# Round by Round: A Minibinder for a T9SS Type A Sorting Domain-Containing Protein

The target is a T9SS type A sorting domain-containing protein from a bacterium of the genus Aequorivita, and the binder is a 92-residue minibinder.

Target sequence: DCSLGTNDINEKLFSIYPNPVNEVLVLNGTKNIGKLKTQIYSTEGKILNTQHIDFNNQTSIDVSNLSSGIYFLKIGDESGRVEVKKFVKQ

Starting binder sequence: DLQSYTLTFSLKKKNGEIIKADFFVFLDGKDISDKIKTSSDTFSITIDGEVFSQAEPDKETGTYSLTVFIFAEDENGDIHFFRFTYRIRKKQ

Predicted starting complex, target first:
């Protein structure tokens, strides 16, 4: 059996916008998940921000203190499921 | 015919096995993650040769810079970060 998709095996539960982003990144969910833990990673793997969120279906993440560049948002839920999103800070 | 380029990653951690991975792939700084195929069984990526035809290699070396970011989940549910950078010369 060949793998047919990249991350298609994993259900995608979240989206982020805008991307690129200036100051506020919106995390939008396709399903209510409850509590979330988010972490922002640099391209060097440094964790720059950690938040614990009581998630309904949308939340805002302040990224105004990040310098311009590429970052990754790691999103973990209560079940232990993790999604990672790439975003570009302007 | 287009030549594909496949990379296989030996992902090793101190505690337990890596069971799946998310890949983010950049060619000369440009995100090409939506243009790759991955295999979670072998932790590999395959890049279609057409992707390279749309990019310009470094003028001095004739090579491309490929950077692969990996978020890998181990059997305990912990996430590990890996970064690999490769220089690629496309041969005829």
């Amino acid at each position: 059996d060949c793998s047919l998709g990249t991350n298609d095996i994993n259900e995608k539960l979240f989206s982020i916008y805008p991307n690129p982003v200036n100051e506020v990144l919106v995390l939008n969910g396709t399903k209510n998940i409850g509590k979330l833990k988010t972490q922002i990673y640099s391209t060097e793997g440094k964790i720059l921000n950690t938040q614990h969120i009581d998630f309904n279906n949308q939340t805002s993440i302040d990224v105004s203190n990040l310098s311009s560049g590429i970052y990754f948002l790691k999103i973990g839920d209560e079940s232990g499921r993790v999604e990672v999103k790439k975003f570009v800070k302007q | 015919d287009l030549q594909s380029y496949t990379l296989t990653f030996s992902l090793k951690k101190k505690n337990g096995e890596i069971i799946k991975a998310d890949f983010f792939v950049f060619l000369d700084g440009k995100d090409i993650s939506d243009k790759i195929k991955t295999s979670s069984d072998t932790f590999s990526i395959t890049i279609d040769g057409e992707v390279f035809s749309q990019a310009e290699p470094d003028k001095e070396t004739g090579t491309y810079s490929l950077t692969v970011f990996i978020f890998a989940e181990d059997e305990n549910g912990d996430i590990h970060f890996f970064r690999f950078t490769y220089r690629i010369r496309k041969k005829q």

Every structure and every binding outcome below was computed from predicted interfaces; nothing has been measured in the laboratory.

## 1. Phe71Tyr

The first swap was on the binder's strand 5. In the starting design, the first parent, Phe71 lay against the target's Tyr41, Phe72 and Val84. Tyrosine keeps the ring and adds a hydroxyl.

Phe71Tyr was assessed, and the modelled binder underperformed the parent by a wide margin. The starting design remained the parent. The model could no longer place the two chains together reliably, so there were no new contacts to read. A likely reason is that the polar hydroxyl was poorly suited to this largely greasy patch.

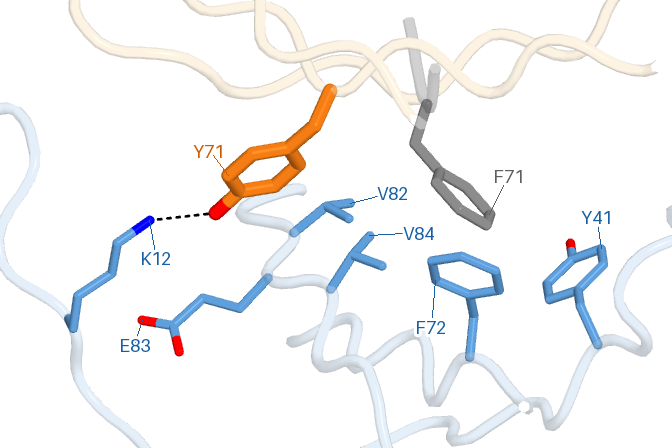
Close-up of Phe71Tyr with the target's Tyr41, Phe72 and Val84; the old side chain is gray, the new one orange and the target's residues blue. Dashes in these pictures mark polar contacts in a single prediction; a bond that most other predictions lack is treated as absent in the text.

## 2. Ser39His/Phe71Met/Arg83Tyr

This round changed three binder residues. Ser39, on strand 3, had no lasting contact with the target. Phe71 made the contacts described above. Arg83, on strand 6, used its side chain to hydrogen-bond to the backbone of the target's Thr43.

With all three swaps, the complex was predicted to form far less readily than the parent's, and the parent stayed. Again no dependable pose emerged. Losing the ring at 71 and the charged side chain at 83 may both have hurt, but the round cannot separate them.

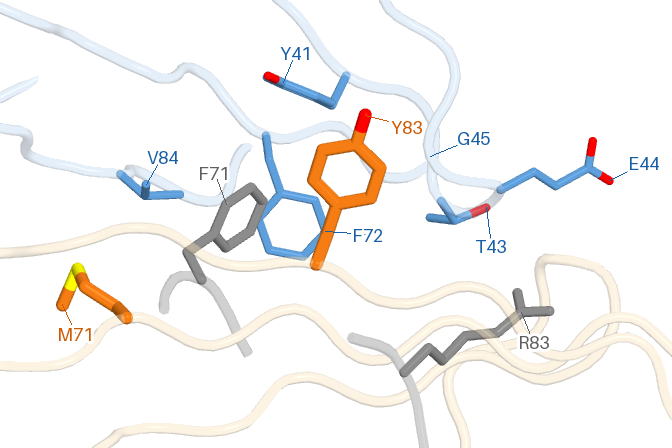
Close-up of Phe71Met and Arg83Tyr with the target's Tyr41, Thr43, Phe72 and Val84.

## 3. Asp22Gln/Ser40Lys

Asp22, on strand 2, only grazed the target's Val84. Ser40, in a loop, had no steady contact.

With this pair of swaps, predicted affinity for the target probably increased, and the double variant became the new parent. The pose shifted a little. Gln22 now lay against the target's Ile9 and Val84, and its side chain hydrogen-bonded to the backbone of Val84; Lys40 still had no steady partner. The contacts point to position 22, where glutamine is longer than aspartate and uncharged, but the two swaps were not tested apart.

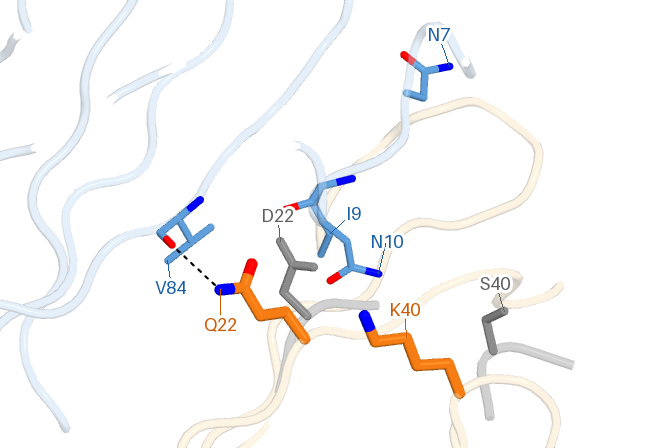
Close-up of Asp22Gln and Ser40Lys with the target's Asn7, Ile9, Asn10 and Val84.

## 4. Lys40Ala/Phe71Trp/Phe81Thr

Lys40, newly in the parent, had no steady contact. Phe71 still lay against the target's Tyr41, Phe72 and Val84. Phe81, on strand 6, covered Glu44 and Gly45 in a target loop.

Predicted affinity class for this triple swap: severely compromised. The parent was kept, and the model gave no trustworthy pose. Tryptophan is bulkier than phenylalanine and threonine is smaller and not aromatic, so either could have upset the fit; the round does not say which did.

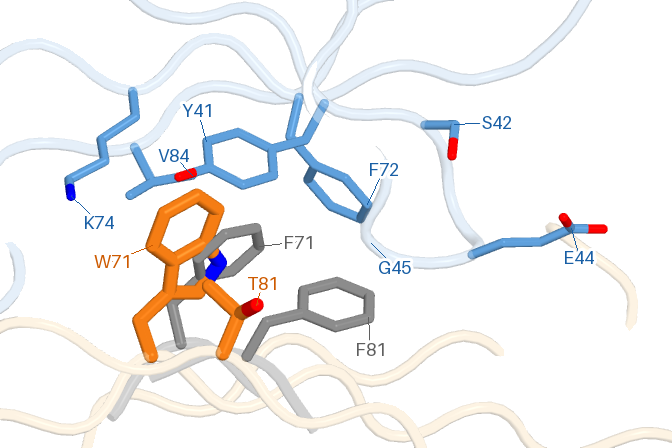
Close-up of Phe71Trp and Phe81Thr with the target's Tyr41, Glu44, Gly45, Phe72 and Val84.

## 5. Thr38Ala

Thr38 sits on the binder's strand 3. In the parent it had no steady contact with the target.

With Thr38Ala, the binder appeared in the prediction to bind the target about as tightly as before, so the parent was unchanged. The pose shifted, and the backbone of Ala38 formed a hydrogen bond with the backbone of the target's Gly5. Since the threonine side chain had been idle, trimming it probably cost little.

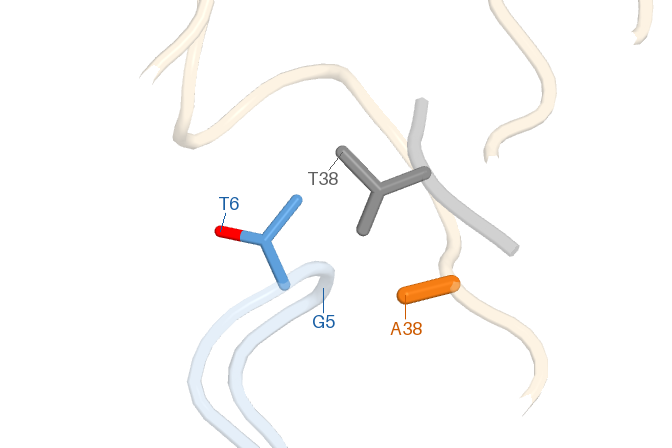
Close-up of Thr38Ala with the target's Gly5 and Thr6.

## 6. Phe69Glu

Phe69, on strand 5, lay against the target's Thr43 and Phe72. This swap put a negative charge in place of its ring.

Phe69Glu was assessed, and the modelled binder underperformed the parent, which therefore stayed. The binder settled into a different pose, in which Glu69 formed a salt bridge with the target's Lys74. One plausible reading is that this single charged pairing did not repay the loss of a greasy aromatic side chain.

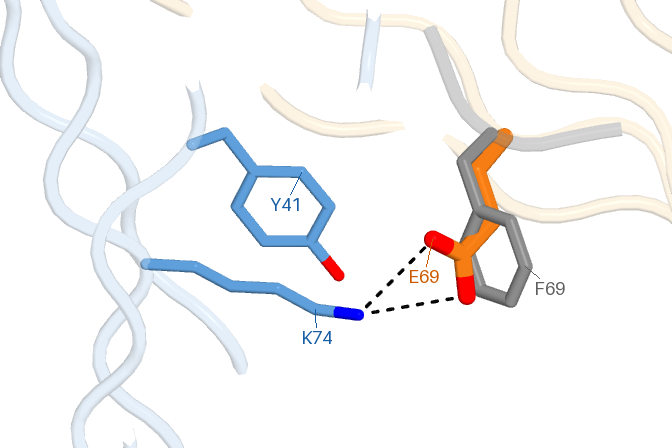
Close-up of Phe69Glu with the target's Tyr41 and Lys74, the old binder laid onto the new pose.

## 7. Glu73Gln

Glu73, also on strand 5, rested against the target's Asn7. Glutamine is nearly the same size but carries no charge.

With Glu73Gln, the complex was predicted to form more readily than the parent's, and the swap was carried forward. After a small shift in pose, Gln73 lay against the target's Ile9, and the binder's Lys20 came to rest on Ile9 too. Because size barely changed, removing the negative charge is the likeliest cause.

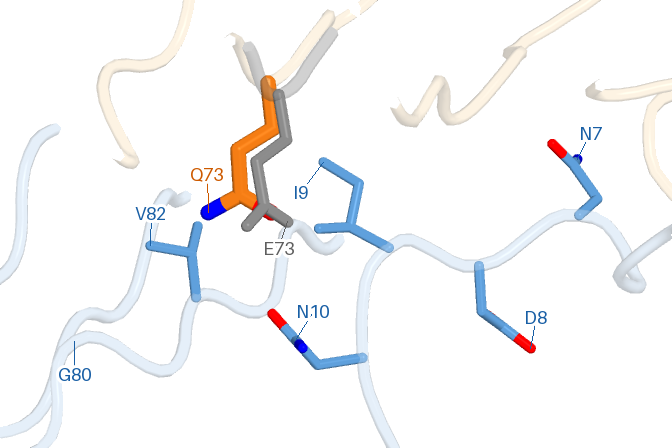
Close-up of Glu73Gln with the target's Asn7, Asp8, Ile9 and Asn10.

## 8. Thr38Ser

In the new parent, Thr38 was no longer idle. Its side chain hydrogen-bonded to the backbone of the target's Gly5, and it lay against Asn7. Serine keeps the hydroxyl but drops a methyl group.

With Thr38Ser, predicted affinity for the target probably decreased, and the parent stayed. Ser38 held on to neither contact. The missing methyl may have left it too little surface to stay in place, although the contacts do not explain why serine fared worse than alanine had against the earlier parent.

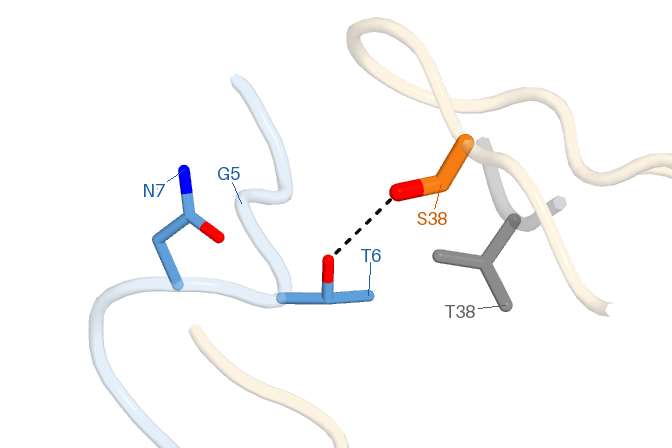
Close-up of Thr38Ser with the target's Gly5, Thr6 and Asn7.

## 9. Gln22Lys/Ser33Thr/Lys40Thr

Gln22 now lay against the target's Asp8, Ile9 and Val84, with its side-chain hydrogen bond to the backbone of Val84. Ser33, in a loop, brushed Asn7, and Lys40 brushed Leu4 and Gly5.

Predicted affinity class for the triple swap: severely compromised. The parent stayed, and no reliable pose was found. Gln22 had the most to lose, and a charged lysine may not replace its neutral amide, but the other two swaps cannot be cleared.

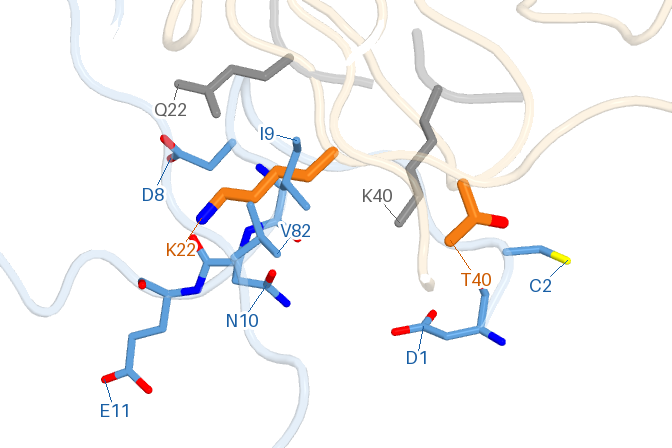
Close-up of Gln22Lys and Lys40Thr with the target's Asp8, Ile9 and Asn10, the variant laid onto the earlier design's pose.

## 10. Ala21Lys/Gln22Ile/Asp31Trp

Ala21, on strand 2, lightly touched the target's Asp8 and Ile9. Gln22 made the contacts just described. Asp31, in a loop, lay against the target's Lys86 and formed a salt bridge with it.

With these three swaps, the binder appeared in the prediction to bind the target far less tightly, and the parent stayed. The model offered no credible pose. Isoleucine cannot hydrogen-bond through its side chain and tryptophan cannot form a salt bridge, so both losses may have counted.

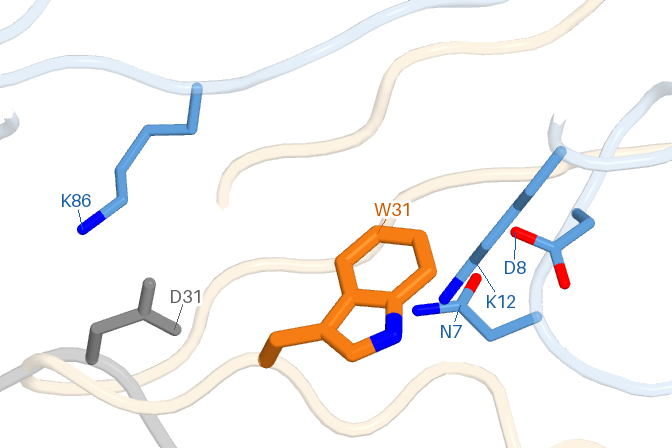
Close-up of Asp31Trp with the target's Asn7, Asp8, Lys12 and Lys86, the variant laid onto the earlier design's pose.

## 11. Lys37Arg/Ser39Thr/Lys40Gln

Lys37 and Ser39, both on strand 3, had no steady contact with the target. Lys40, in the loop that follows, only brushed Leu4 and Gly5.

The triple swap was assessed, and the modelled binder outperformed the parent, so all three changes were carried forward. The side chain of Gln40 hydrogen-bonded to the backbone of the target's Thr6, and Lys20 gained a similar bond to the backbone of Ile9. Arg37 and Thr39 still touched nothing steadily. Glutamine's polar amide is a reasonable explanation, though the swaps were never separated.

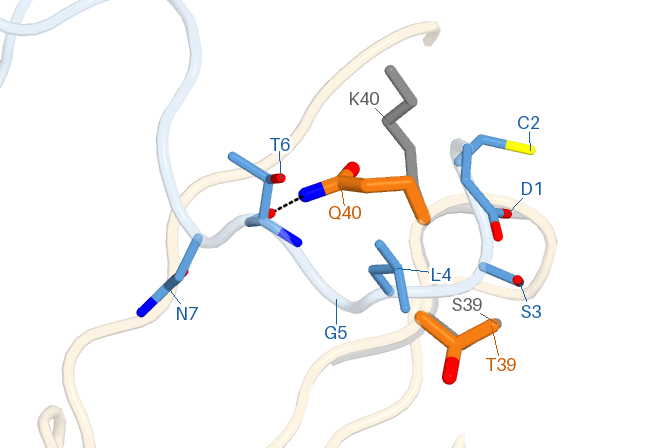
Close-up of Ser39Thr and Lys40Gln with the target's Leu4, Gly5, Thr6 and Asn7.

## 12. Glu17Lys/Thr38Ala

Glu17, in a loop, had no steady contact. Thr38 now hydrogen-bonded through its side chain to the backbones of the target's Gly5 and Thr6, and lay against Asn7.

With both swaps, the complex was predicted to form about as readily as the parent's, and the parent was kept. Ala38 still lay against Asn7, and its backbone hydrogen-bonded to Thr6, while Gln22 lost its contact with Asn7. Those remaining contacts may have offset the lost hydroxyl.

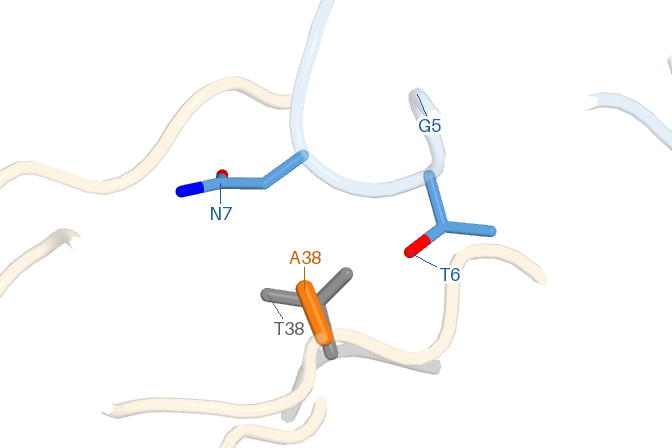
Close-up of Thr38Ala with the target's Gly5, Thr6 and Asn7.

## 13. Phe24Leu/Phe26Ile/Asp31Arg

Phe24 and Phe26 sit on strand 2. Phe24 lay against the target's Phe72, Val84, Lys85 and Lys86; Phe26 lay against Ile70 and Lys86. Asp31 kept its salt bridge with Lys86.

With this triple swap, predicted affinity for the target probably decreased by a large amount, and the parent stayed. No dependable pose survived. Two aromatic rings were gone, and Arg31 would carry the same charge as Lys86; any of these changes could be responsible.

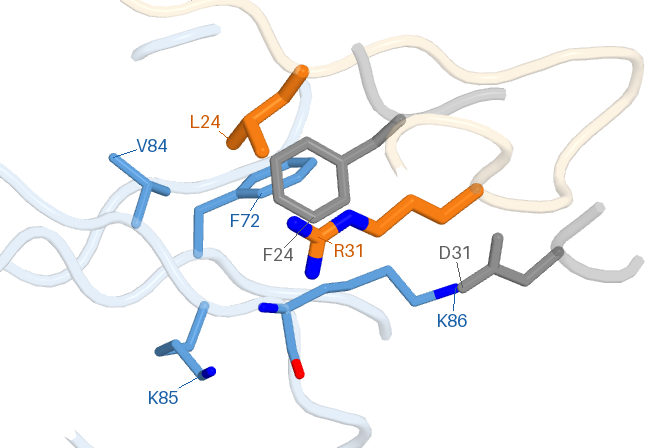
Close-up of Phe24Leu and Asp31Arg with the target's Phe72, Val84, Lys85 and Lys86.

## 14. Gln22Lys/Phe24Met

Gln22 now touched the target's Asn7, Asp8, Ile9 and Val84 and hydrogen-bonded to the backbone of Val84. Phe24 made the contacts listed in the previous round.

Predicted affinity class for the double swap: severely compromised, with the parent kept. This time there was a pose to inspect. Lys22 kept only Ile9 and Val84, and Met24 only Phe72 and Val84. Lys20 lost its hold on Ile9, and the backbone of Phe23 lost its hydrogen bond to Asn7. Methionine has no ring to spread over the lysines, which may be part of the cause.

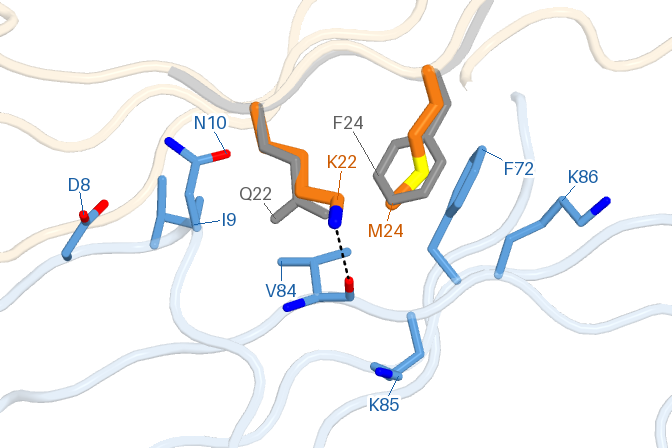
Close-up of Gln22Lys and Phe24Met with the target's Ile9, Phe72, Val84, Lys85 and Lys86.

## 15. Ala21Glu/Phe69Leu

Ala21 lightly touched the target's Asn7, Asp8 and Ile9. Phe69 lay against Thr43 and Phe72.

With this pair, the binder appeared in the prediction to bind the target far less tightly, and the parent stayed. Leu69 still reached Thr43 and Phe72, while Glu21 merely grazed Ile9 and Asn10. Nearby, Lys20 let go of Ile9 and Gln22 of Asn7. The added negative charge at 21 may have disturbed these neighbors, but the smaller side chain at 69 cannot be ruled out.

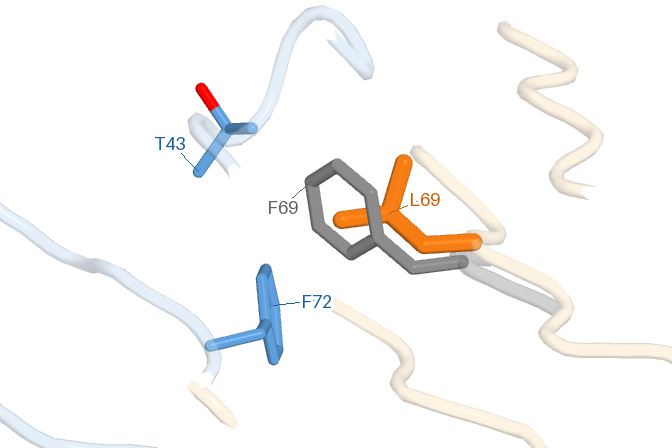
Close-up of Phe69Leu with the target's Thr43 and Phe72.

## 16. Phe23Leu/Ser44Arg/Thr46Leu

Phe23, on strand 2, lay against the target's Asn7, and its backbone hydrogen-bonded to the same residue. Ser44 and Thr46, on strand 4, had no steady contact.

The triple swap was assessed, and the modelled binder underperformed the parent, which stayed. None of the three new residues held a steady contact. Gln73 gained a side-chain hydrogen bond to the backbone of Gly80, but Lys20 lost its bond to Ile9, and Gln22 lost Asn7 and Asp8. The loss of the ring at 23 is one possible cause among three.

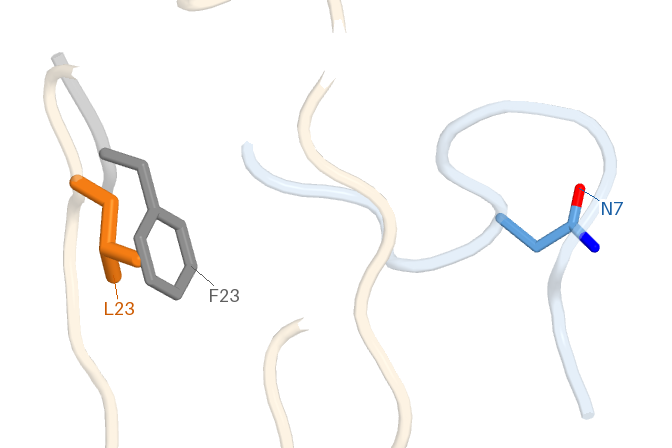
Close-up of Phe23Leu, from the triple swap, with the target's Asn7.

## 17. Phe23Leu

Here the change at Phe23 was tried alone, against the same parent and the same contacts with Asn7.

With Phe23Leu, the complex was predicted to form less readily than the parent's, and the parent stayed. Leu23 only skimmed Asn7, and the backbone hydrogen bond was gone. Gln22 also lost Asp8, and Thr38 its bond to Gly5. The swap was therefore harmful by itself in the model, perhaps because leucine is smaller and lacks the ring.

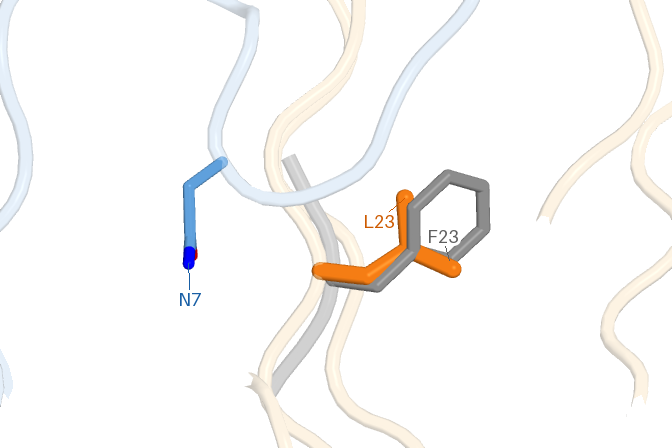
Close-up of Phe23Leu, made alone, with the target's Asn7.

## 18. Thr46Leu

Thr46 was also changed alone. It had no steady contact with the target in the parent.

With Thr46Leu, predicted affinity for the target probably decreased, and the parent stayed. Leu46 touched nothing steadily either, yet Phe23 no longer lay against Asn7. The effect looks indirect, and the contacts do not show how it arose.

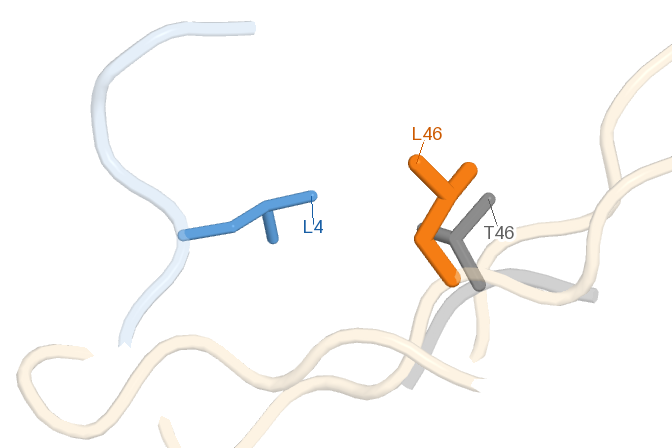
Close-up of Thr46Leu with the target's Leu4.

## 19. Phe23Arg/Asp41Arg/Ile79Val

Phe23 held Asn7 as before. Asp41, in a loop, had no steady contact. Ile79, on strand 6, lay against the target's Lys74 and Val82.

Predicted affinity class for the triple swap: compromised, with the parent kept. Arg23 only skimmed Leu4, Thr6 and Asn7, while Val79 kept both of its partners. Gln73 gained a bond to the backbone of Gly80 and Phe81 a contact with Tyr41, but Gln22 lost Asp8 and Thr38 lost Gly5 and Asn7. Trading an aromatic ring for a charge at 23 is the likeliest cause, though not an isolated one.

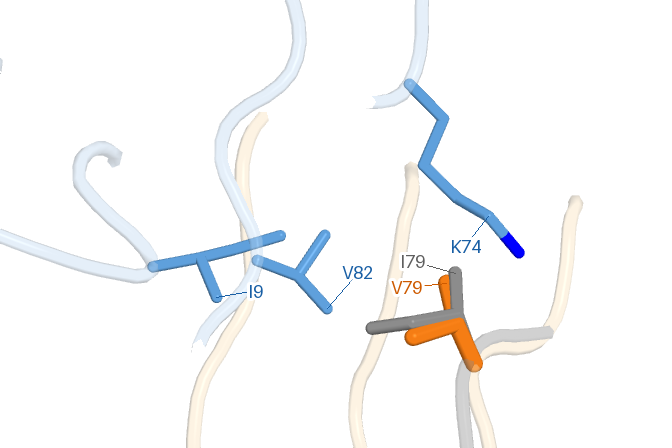
Close-up of Ile79Val with the target's Ile9, Lys74 and Val82.

## The final design

The best design overall was the parent set in round 11. It differs from the start by Asp22Gln, Lys37Arg, Ser39Thr, Ser40Gln and Glu73Gln, and was predicted to be far better than the start.

Final binder sequence: DLQSYTLTFSLKKKNGEIIKAQFFVFLDGKDISDKIRTTQDTFSITIDGEVFSQAEPDKETGTYSLTVFIFAQDENGDIHFFRFTYRIRKKQ

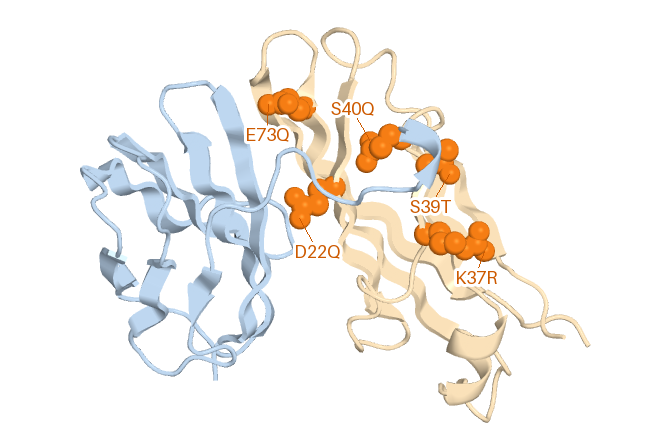
The whole final complex, with the target in pale blue, the binder in pale orange and the side chains that differ from the start as orange spheres.

## What this target wants from a binder

The predictions favor a greasy, aromatic center. Phe71 has the strongest case: tyrosine alone was very costly, and methionine and tryptophan both appeared in failed groups. Phe69 should not become glutamate, and leucine there is doubtful. Phe23 should stay, since leucine alone did harm. Phe24 and Phe26 also look worth keeping, though they were changed only alongside other residues.

Around the target's Asn7 to Asn10 loop, the predictions favor neutral, polar side chains that can reach. Gln73 has the clearest support, having beaten glutamate on its own. Gln22 and Gln40 make fitting hydrogen bonds, but each arrived with other swaps. Lysine and isoleucine at 22 appeared only in groups that did badly. At 38, threonine suits the site, alanine was tolerated and serine was not.

At the edge, Asp31 pairs with the target's Lys86, so a negative charge makes sense there; arginine and tryptophan both came in failed groups. Arg83 and Phe81 also make useful contacts, but neither was tested alone. Finally, residues away from the interface still matter: Thr46Leu was predicted to hurt without touching the target.